# Swapping side chains in a minibinder for COP9 signalosome subunit 8

The target is COP9 signalosome complex subunit 8 from Ciona.

Target sequence: MESNAPDCTEQLLQQRLAVMEDLELDSPHGKLSTEQYCEFLALYLLANDLANAKLLWKRIPGDIKSSNELKAIWEVFKAVWTHDCKGIHNTIQAYEWSVNIKKIMSEFTLSVRERYLRLVAHGYTEVKISFLAELLGVGELETCKLIESKGWSVSGAFARPVKTKLEADSVLNNEEHLEKLTQYILFLES

Starting binder sequence: MSLEERILKAFKDPKAERMARVQYKRMKENGDDSLEDLVLLVKARAKRRGEYPYTPKKLNEILN

This is the structural model for those sequences.
């Protein structure tokens, strides 16, 4: 009953996020601990729920925002929000995370790599290995090992992806979503 | 009725509405809120509860 291997990690993530949201709702002054906010924000990143991550930042009390780890997590968010793929890896690598946040950031790094590989596989018939290395945040040798394990062919300085069908949710990006919301708000105010 | 109240009342789930109201209030208390953020908050809450608060029909009612 409880072992459903394909979705176990995602189910646990959504359960933990729901717990954090209920804790915030029920808190007497609307305030969580600094450690709880760090986990909350990092979990939204891992879930690729950038809208909720942004909204959480706006409601975190200002005195708690002085936390170095919380600010470091926010730097990762800003790199994701602006589609700065090099910045995502740099900001994660630049900070020495606490034990729990380190685990979340490690899982997040893997999810970012998978997302970029799926986008490249959909949008390109051939791509430079140096470009892939930048997206993945690893060296060219490790890049070749990773993509060859996924069935991509490597020839000289280029790789040919195995074509995959993108899911609708993975094609939509936060920038496009925000543009649609902005258009609605401008319409409402006119 | 204010536009903000019209948007918040669009929730079908009372817990989702209560959560959105509390979260928006806290953004206002920080001085860091906007109408764009409220709309985003409403949509983000619906996604997490599995119920989208705006059908095309309901959205038209709110906009008009």
């Amino acid at each position: 009953m409880e072992s459903n291997a394909p979705d176990c990690t995602e189910q646990l993530l959504q359960q933990r996020l729901a717990v954090m949201e209920d804790l915030e709702l029920d808190s007497p002054h609307g305030k969580l601990s600094t450690e709880q906010y760090c986990e909350f924000l990092a979990l939204y990143l891992l879930a690729n729920d950038l809208a909720n991550a942004k909204l959480l930042w706006k409601r975190i009390p200002g005195d708690i925002k002085s936390s170095n780890e919380l600010k470091a997590i926010w730097e990762v968010f800003k790199a994701v929000w602006t589609h700065d793929c090099k910045g995502i890896h740099n900001t994660i690598q630049a900070y020495e995370w606490s034990v729990n946040i380190k685990k979340i950031m490690s899982e997040f790094t893997l999810s970012v790599r998978e997302r970029y590989l799926r986008l490249v596989a959909h949008g390109y018939t051939e791509v430079k290995i140096s470009f892939l290395a930048e997206l993945l945040g690893v060296g060219e040798l490790e890049t070749c090992k990773l993509i060859e394990s996924k069935g991509w062919s490597v020839s000289g300085a280029f790789a040919r992806p195995v074509k995959t069908k993108l899911e609708a949710d993975s094609v939509l990006n936060n920038e496009e979503h925000l543009e649609k919301l902005t258009q609605y708000i401008l319409f409402l105010e006119s | 009725m204010s536009l903000e109240e019209r948007i918040l009342k669009a929730f079908k789930d009372p817990k989702a509405e209560r959560m959105a109201r509390v979260q928006y209030k806290r953004m206002k208390e920080n001085g860091d809120d906007s109408l764009e953020d409220l709309v985003l908050l409403v949509k983000a809450r619906a996604k997490r509860r599995g119920e989208y608060p705006y059908t095309p029909k309901k959205l038209n009612e709110i906009l008009n």

Every structure and every effect on binding described here is computed rather than measured.

## R49K

Would I regret ordering R49K? Not really; predicted binding is about the same as for the parent, meaning the best design so far. The binder's Arg49, in helix 3, only grazes the target's Asp22, and lysine makes no lasting contact. The swap keeps the positive charge and has little to disturb, and the starting design remains the parent.

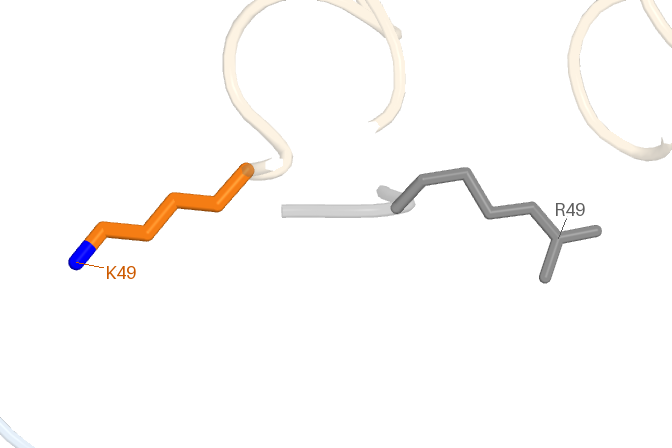
R49K, with the old side chain in gray and the new in orange, and the old binder laid onto the new pose; target residues, otherwise blue, are too distant to be drawn. Dashes in these pictures mark polar contacts in a single prediction; the text goes by what most predictions agree on, which may be fewer bonds.

## R48M

Is R48M expected to increase affinity for the target? No; little change is expected. In binder helix 3, Arg48 hydrogen-bonds to the target's Gln14, rests against Leu17 and forms a salt bridge with Glu21. Methionine keeps none of this, so these contacts seem dispensable here, perhaps because the binder's Arg45 also pairs with Glu21. The swap is not kept.

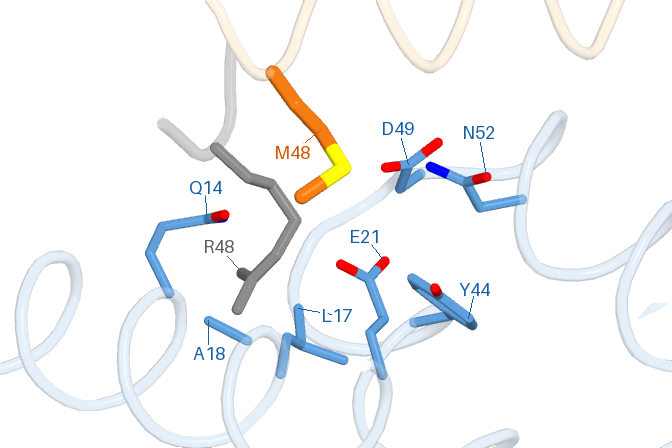
R48M among target residues including Gln14, Leu17 and Glu21.

## N30H

Rank N30H against the parent: which binds more strongly? The parent is predicted to. The binder's Asn30, in helix 2, hydrogen-bonds to the target backbone at Lys58, Arg59 and Ile60. Histidine retains only the bond to Arg59, lies against Arg59 and Pro61, and the pose shifts. A compact amide probably fits this stretch of backbone better than a ring.

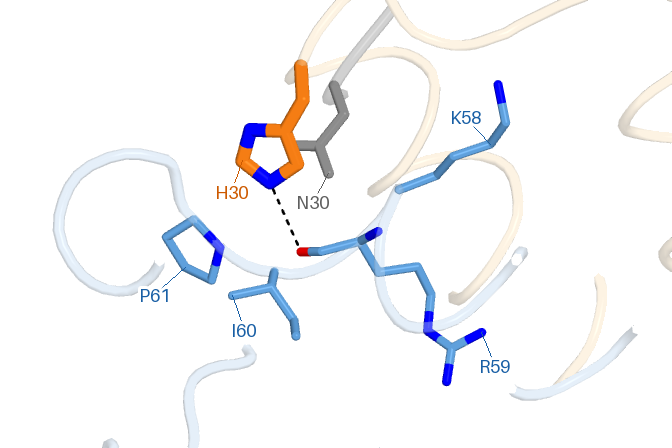
N30H beside the target's Lys58, Arg59, Ile60 and Pro61.

## M27L

Is M27L a swap I'd regret ordering? Not really; modelled binding hardly changes. Met27, in binder helix 2, nestles against the target's Leu55, Lys58 and Arg59, whereas the shorter, branched leucine misses Leu55. New contacts elsewhere may compensate, including a hydrogen bond from the binder's Gln23 to the target's Glu24. The parent keeps methionine.

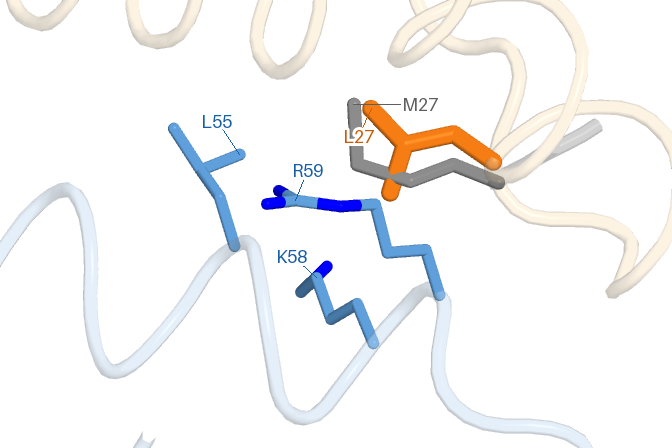
M27L with the target's Leu55, Lys58 and Arg59.

## R26Y

Should R26Y raise affinity? No; a large decrease is expected. Arg26, in binder helix 2, forms a salt bridge with the target's Glu24, hydrogen-bonds to its backbone and touches Gly30. Tyrosine instead bonds to the backbone of the target's His29 and leans on Arg59 and Pro61. The pose shifts, separating the binder's Lys15 from the target's Asp22. The rejected mutant may be missing a charged anchor.

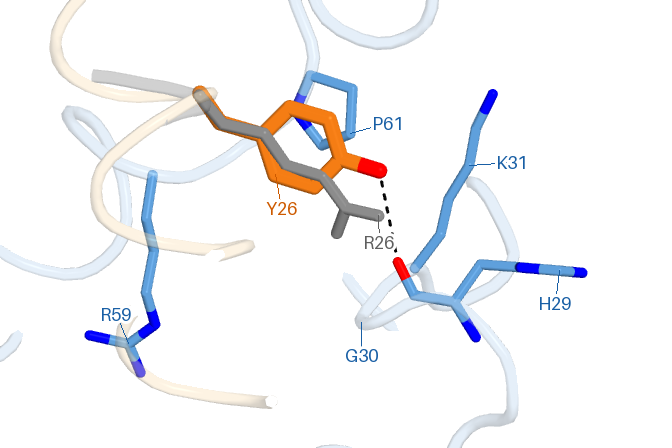
R26Y near the target's His29, Gly30, Arg59 and Pro61, with the old binder laid onto the new pose.

## L63M

Which binds more strongly, L63M or the parent? Neither; they look equivalent in the prediction. At this position in binder helix 4, neither side chain stays in touch with the target. A salt bridge appears between the binder's Arg49 and the target's Glu21 without evident benefit, and the parent stands.

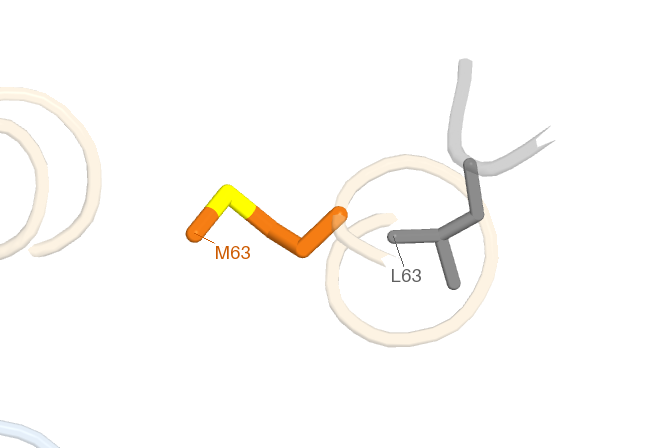
L63M, with the old binder laid onto the new pose and no target residue near enough to draw.

## K43E

Would ordering K43E be a cause for regret? Not really; computed binding holds about level. Lys43, in binder helix 3, has no settled partner, while glutamate lies against the target's Leu178 and Leu181. Leucines offer a carboxylate no complementary charge, which may be why the added contact earns nothing. Lysine stays.

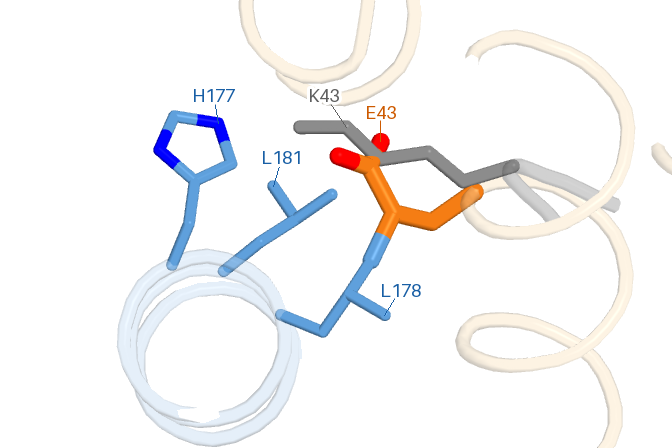
K43E next to the target's His177, Leu178 and Leu181.

## R26A

Is R26A expected to strengthen binding? No; a steep drop is predicted, and the swap is discarded. Alanine in binder helix 2 touches the target's Arg59 but gives up arginine's salt bridge and backbone hydrogen bond with Glu24. Since a small side chain and a large aromatic one both fare badly, the position probably needs arginine's combination of reach, charge and hydrogen bonding.

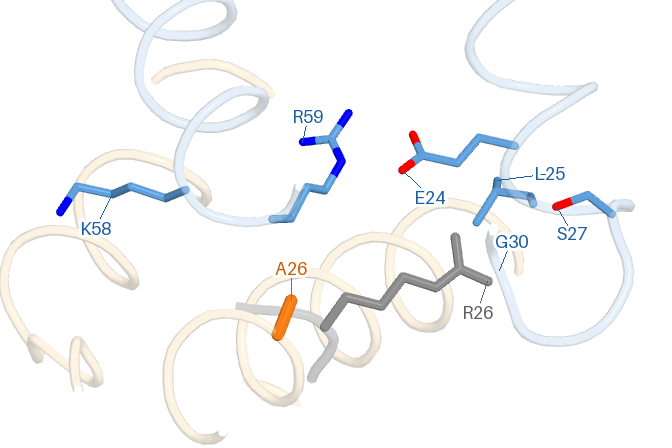
R26A amid target residues including Glu24, Gly30 and Arg59.

## R49Y

Rank R49Y against the parent: which holds the target more tightly? The mutant is predicted to, and it becomes the new parent. Arg49 in binder helix 3 only brushes the target's Asp22, and tyrosine finds no persistent partner, so direct contacts do not explain the gain. Elsewhere, the binder's Met19 reaches the target's Leu25 and its Arg48 bonds to the backbone of the target's Gln14, though some other packing is lost. The benefit may be indirect.

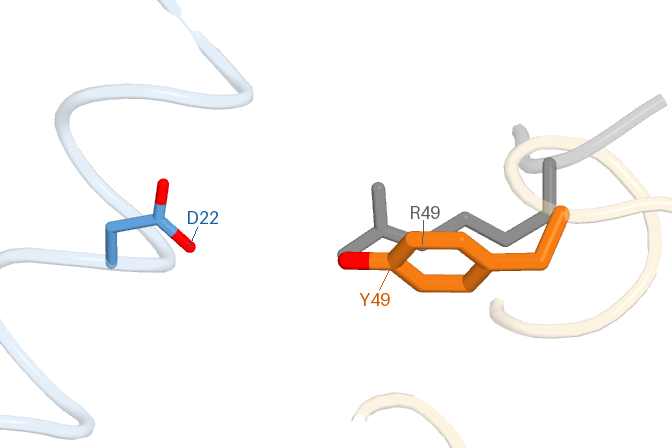
R49Y with the target's Asp22.

## D32E

Would I regret adding D32E? Not really; predicted binding is much the same. Asp32, in a binder loop, forms a salt bridge with the target's Lys58, while the longer glutamate merely touches it. The pose shifts and brings the binder's Tyr54 and Leu59 against the target's Leu181, possibly offsetting that loss. The swap is not carried forward.

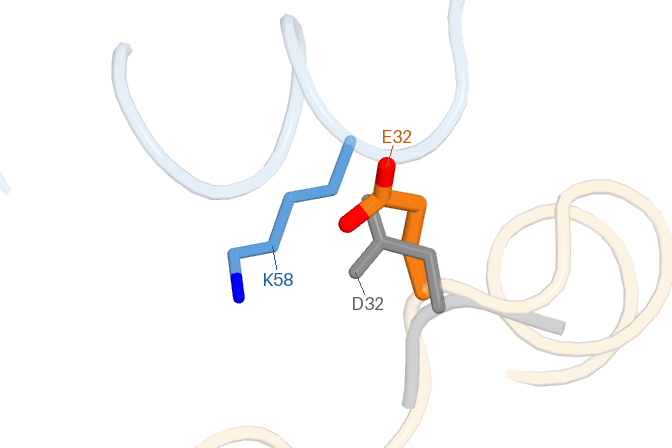
D32E beside the target's Lys58, with the old binder laid onto the new pose.

## K15W

Is K15W likely to increase affinity? No; a decrease is expected. Lys15, in binder helix 2, makes a salt bridge with the target's Asp22, which tryptophan trades for contact with Leu25. On this acidic stretch of the target, a complementary charge seems worth more than extra hydrophobic bulk. The parent keeps lysine.

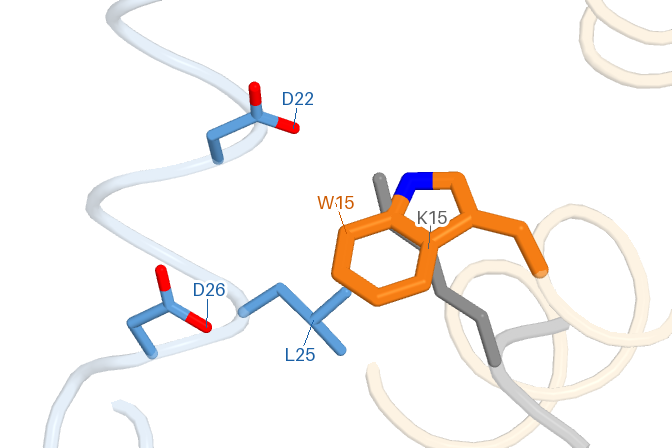
K15W near the target's Asp22, Leu25 and Asp26.

## N30H with Tyr49 in place

Which binds more strongly now, N30H or the parent? The parent, by a wide predicted margin. Histidine in binder helix 2 again loses asparagine's hydrogen bonds to the backbone of the target's Lys58 and Ile60. The pose shifts, and the binder's Arg18 also loses its salt bridge with the target's Asp26. The repeat supports the idea that asparagine's geometry matters.

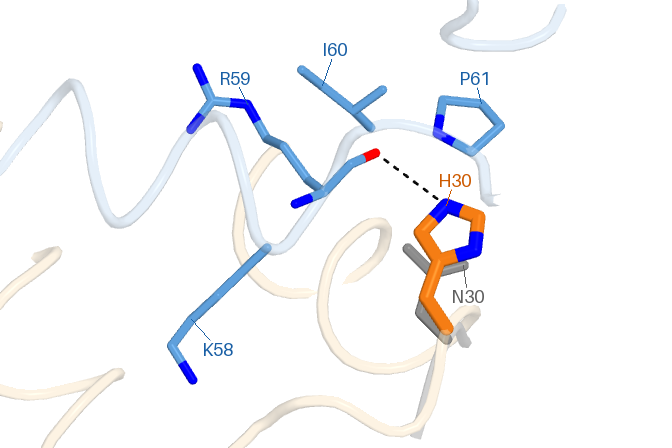
N30H with the target's Lys58 through Pro61, the old binder laid onto the new pose.

## R45I

Is R45I something I'd regret ordering? No, it improves predicted binding and joins R49Y in the parent. Arg45, in binder helix 3, pairs with the target's Glu21 and hydrogen-bonds to Asn52, while isoleucine makes no lasting contact. However, the pose shifts: the binder's Leu35 meets the target's Ile185 and Glu189, and the binder's Gln23 hydrogen-bonds to the target's Arg59. This new seating plausibly outweighs the lost polar contacts.

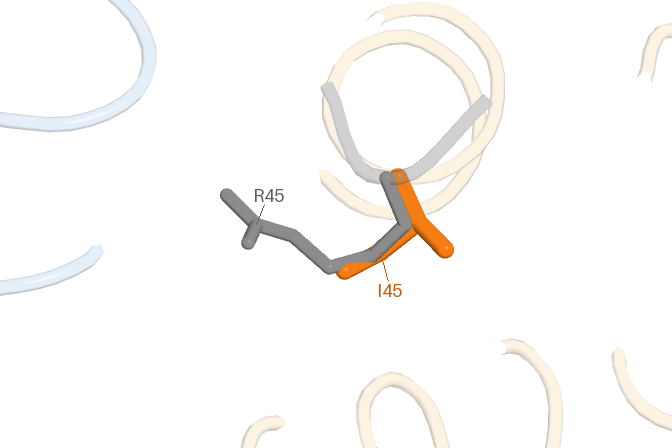
R45I, with the old binder laid onto the new pose and no target residue close enough to show.

## M27L with Ile45 and Tyr49 in place

Is M27L expected to raise this parent's affinity? No; a large decrease is expected, so methionine stays. Leucine in binder helix 2 again misses the target's Leu55, but now the pose shifts, and the binder's Leu35 and Val39 lose contacts with the target's C-terminal helix. A swap tolerated earlier is costly here, perhaps because the new seating depends more on methionine's reach.

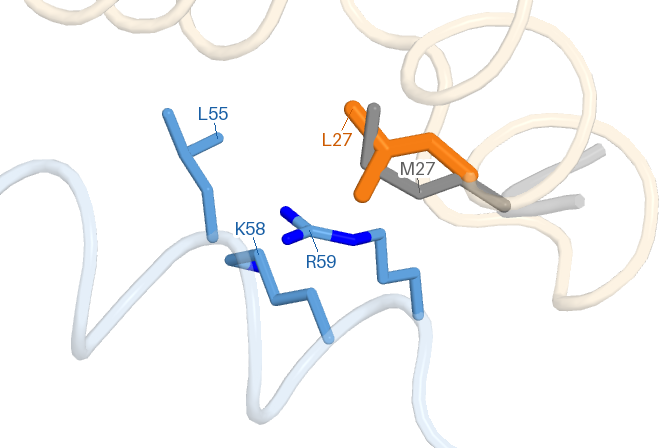
M27L alongside the target's Leu55, Lys58 and Arg59.

## E36L

Rank E36L against the parent: which is the stronger binder? Neither; the predictions are about even. Glu36, in binder helix 3, just skims the target's Leu186 and Glu189, while leucine settles against Ile185 and Leu186. That hydrophobic match may be cancelled by the loss of a backbone hydrogen bond from the binder's Tyr54 to the target's His177. The parent is unchanged.

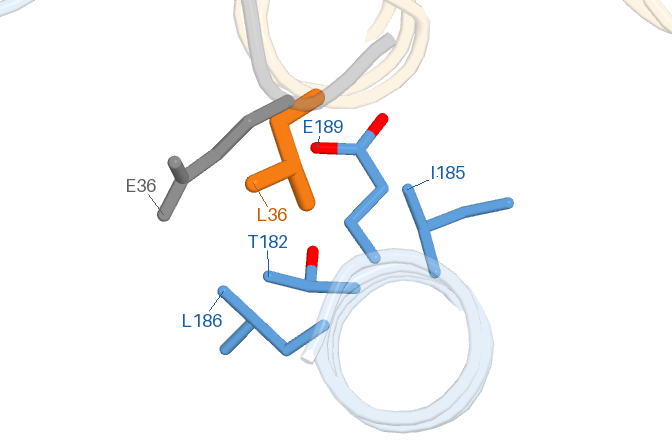
E36L with the target's Thr182, Ile185, Leu186 and Glu189.

## D37K

Would I be sorry to have ordered D37K? Probably; predicted binding gets far worse. Asp37, in binder helix 3, forms a salt bridge with the target's Lys58, and lysine puts a like charge there instead. Salt bridges from the binder's Asp32 to that same lysine and from its Arg26 to the target's Glu24 also vanish. Repulsion likely unsettles the wider network, and the swap is dropped.

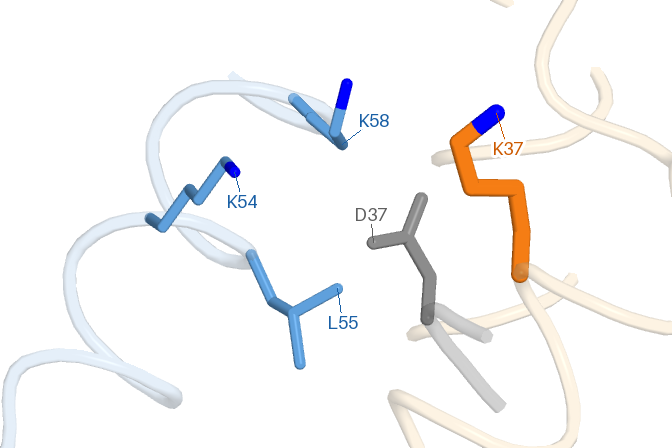
D37K near the target's Lys54, Leu55 and Lys58.

## M19A

Should M19A increase affinity? No; it is predicted to fall. Met19, in binder helix 2, spans the target's Glu21 and Leu25, but alanine reaches only Leu25. The pose shifts, and the binder's Leu35 and Val39 lose packing against the target's C-terminal helix. The long side chain apparently helps seat the whole binder, and it is retained.

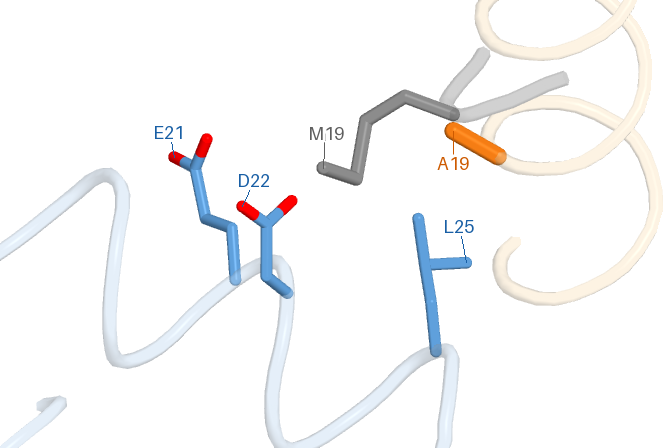
M19A beside the target's Glu21, Asp22 and Leu25.

## Q23Y

Between Q23Y and the parent, which binds more strongly? The parent is predicted to be far stronger. Gln23, in binder helix 2, hydrogen-bonds to the target's Arg59. Tyrosine still touches Arg59 but bonds to Glu24 instead. As the pose shifts, the binder's Met19 leaves the target's Glu21, and its Leu35 leaves the target's Ile185 and Glu189. The ring may be too bulky for the parent's arrangement.

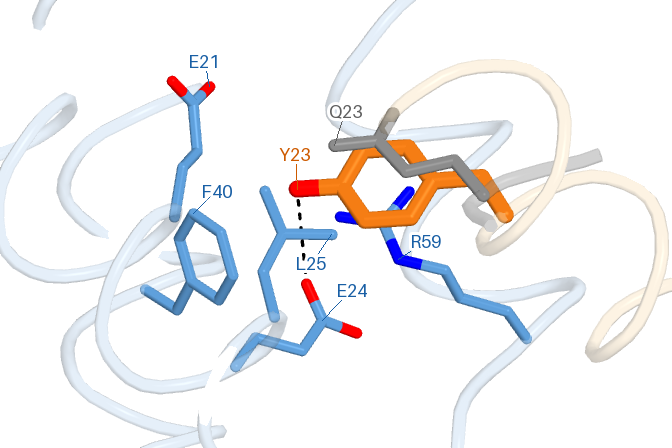
Q23Y among the target's Glu21, Glu24, Leu25, Phe40 and Arg59.

## What this target wants from a binder

The best design overall carries R45I and R49Y. It is predicted to bind better than the starting design, and its interface is modelled with confidence.

Final binder sequence: MSLEERILKAFKDPKAERMARVQYKRMKENGDDSLEDLVLLVKAIAKRYGEYPYTPKKLNEILN

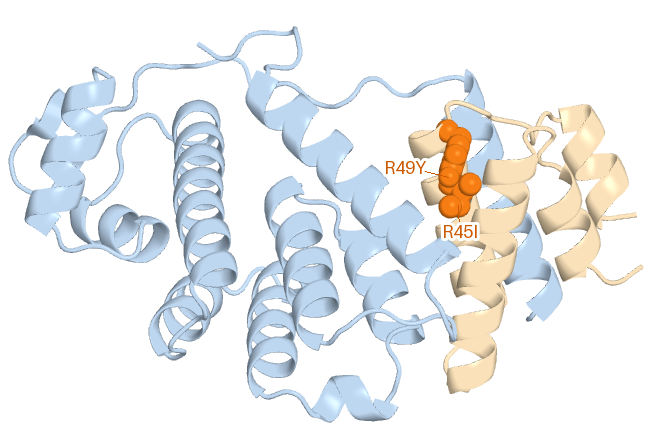
The whole final complex, with the target in pale blue, the binder in pale orange and the R45I and R49Y side chains as orange spheres.

The predictions favor a binder that complements both an acidic and a basic patch. Facing the acidic one, they favor Lys15 and especially Arg26, paired with the target's Asp22 and Glu24. Facing the basic one, they favor a negative charge at binder position 37 for the target's Lys58, the amide of Gln23 for the target's Arg59, and the compact Asn30 for the nearby backbone.

Long, flexible hydrophobic side chains are favored at binder positions 19 and 27, against the target's Leu25 and Leu55. Contact between the binder's Leu35 and the target's Ile185 also seems worth preserving: every mutant of the final design with weaker predicted binding loses it, although no swap tests it directly. At binder positions 45 and 49, isoleucine and tyrosine are favored over arginine, apparently through indirect effects.

The predictions disfavor the rings tried at binder positions 15, 23, 26 and 30, alanine at 19 or 26, a positive charge at 37 and, in the final design, leucine at 27. Extra contacts at 36 or 43 bring no predicted gain, so each swap is best judged by how the whole binder sits afterward.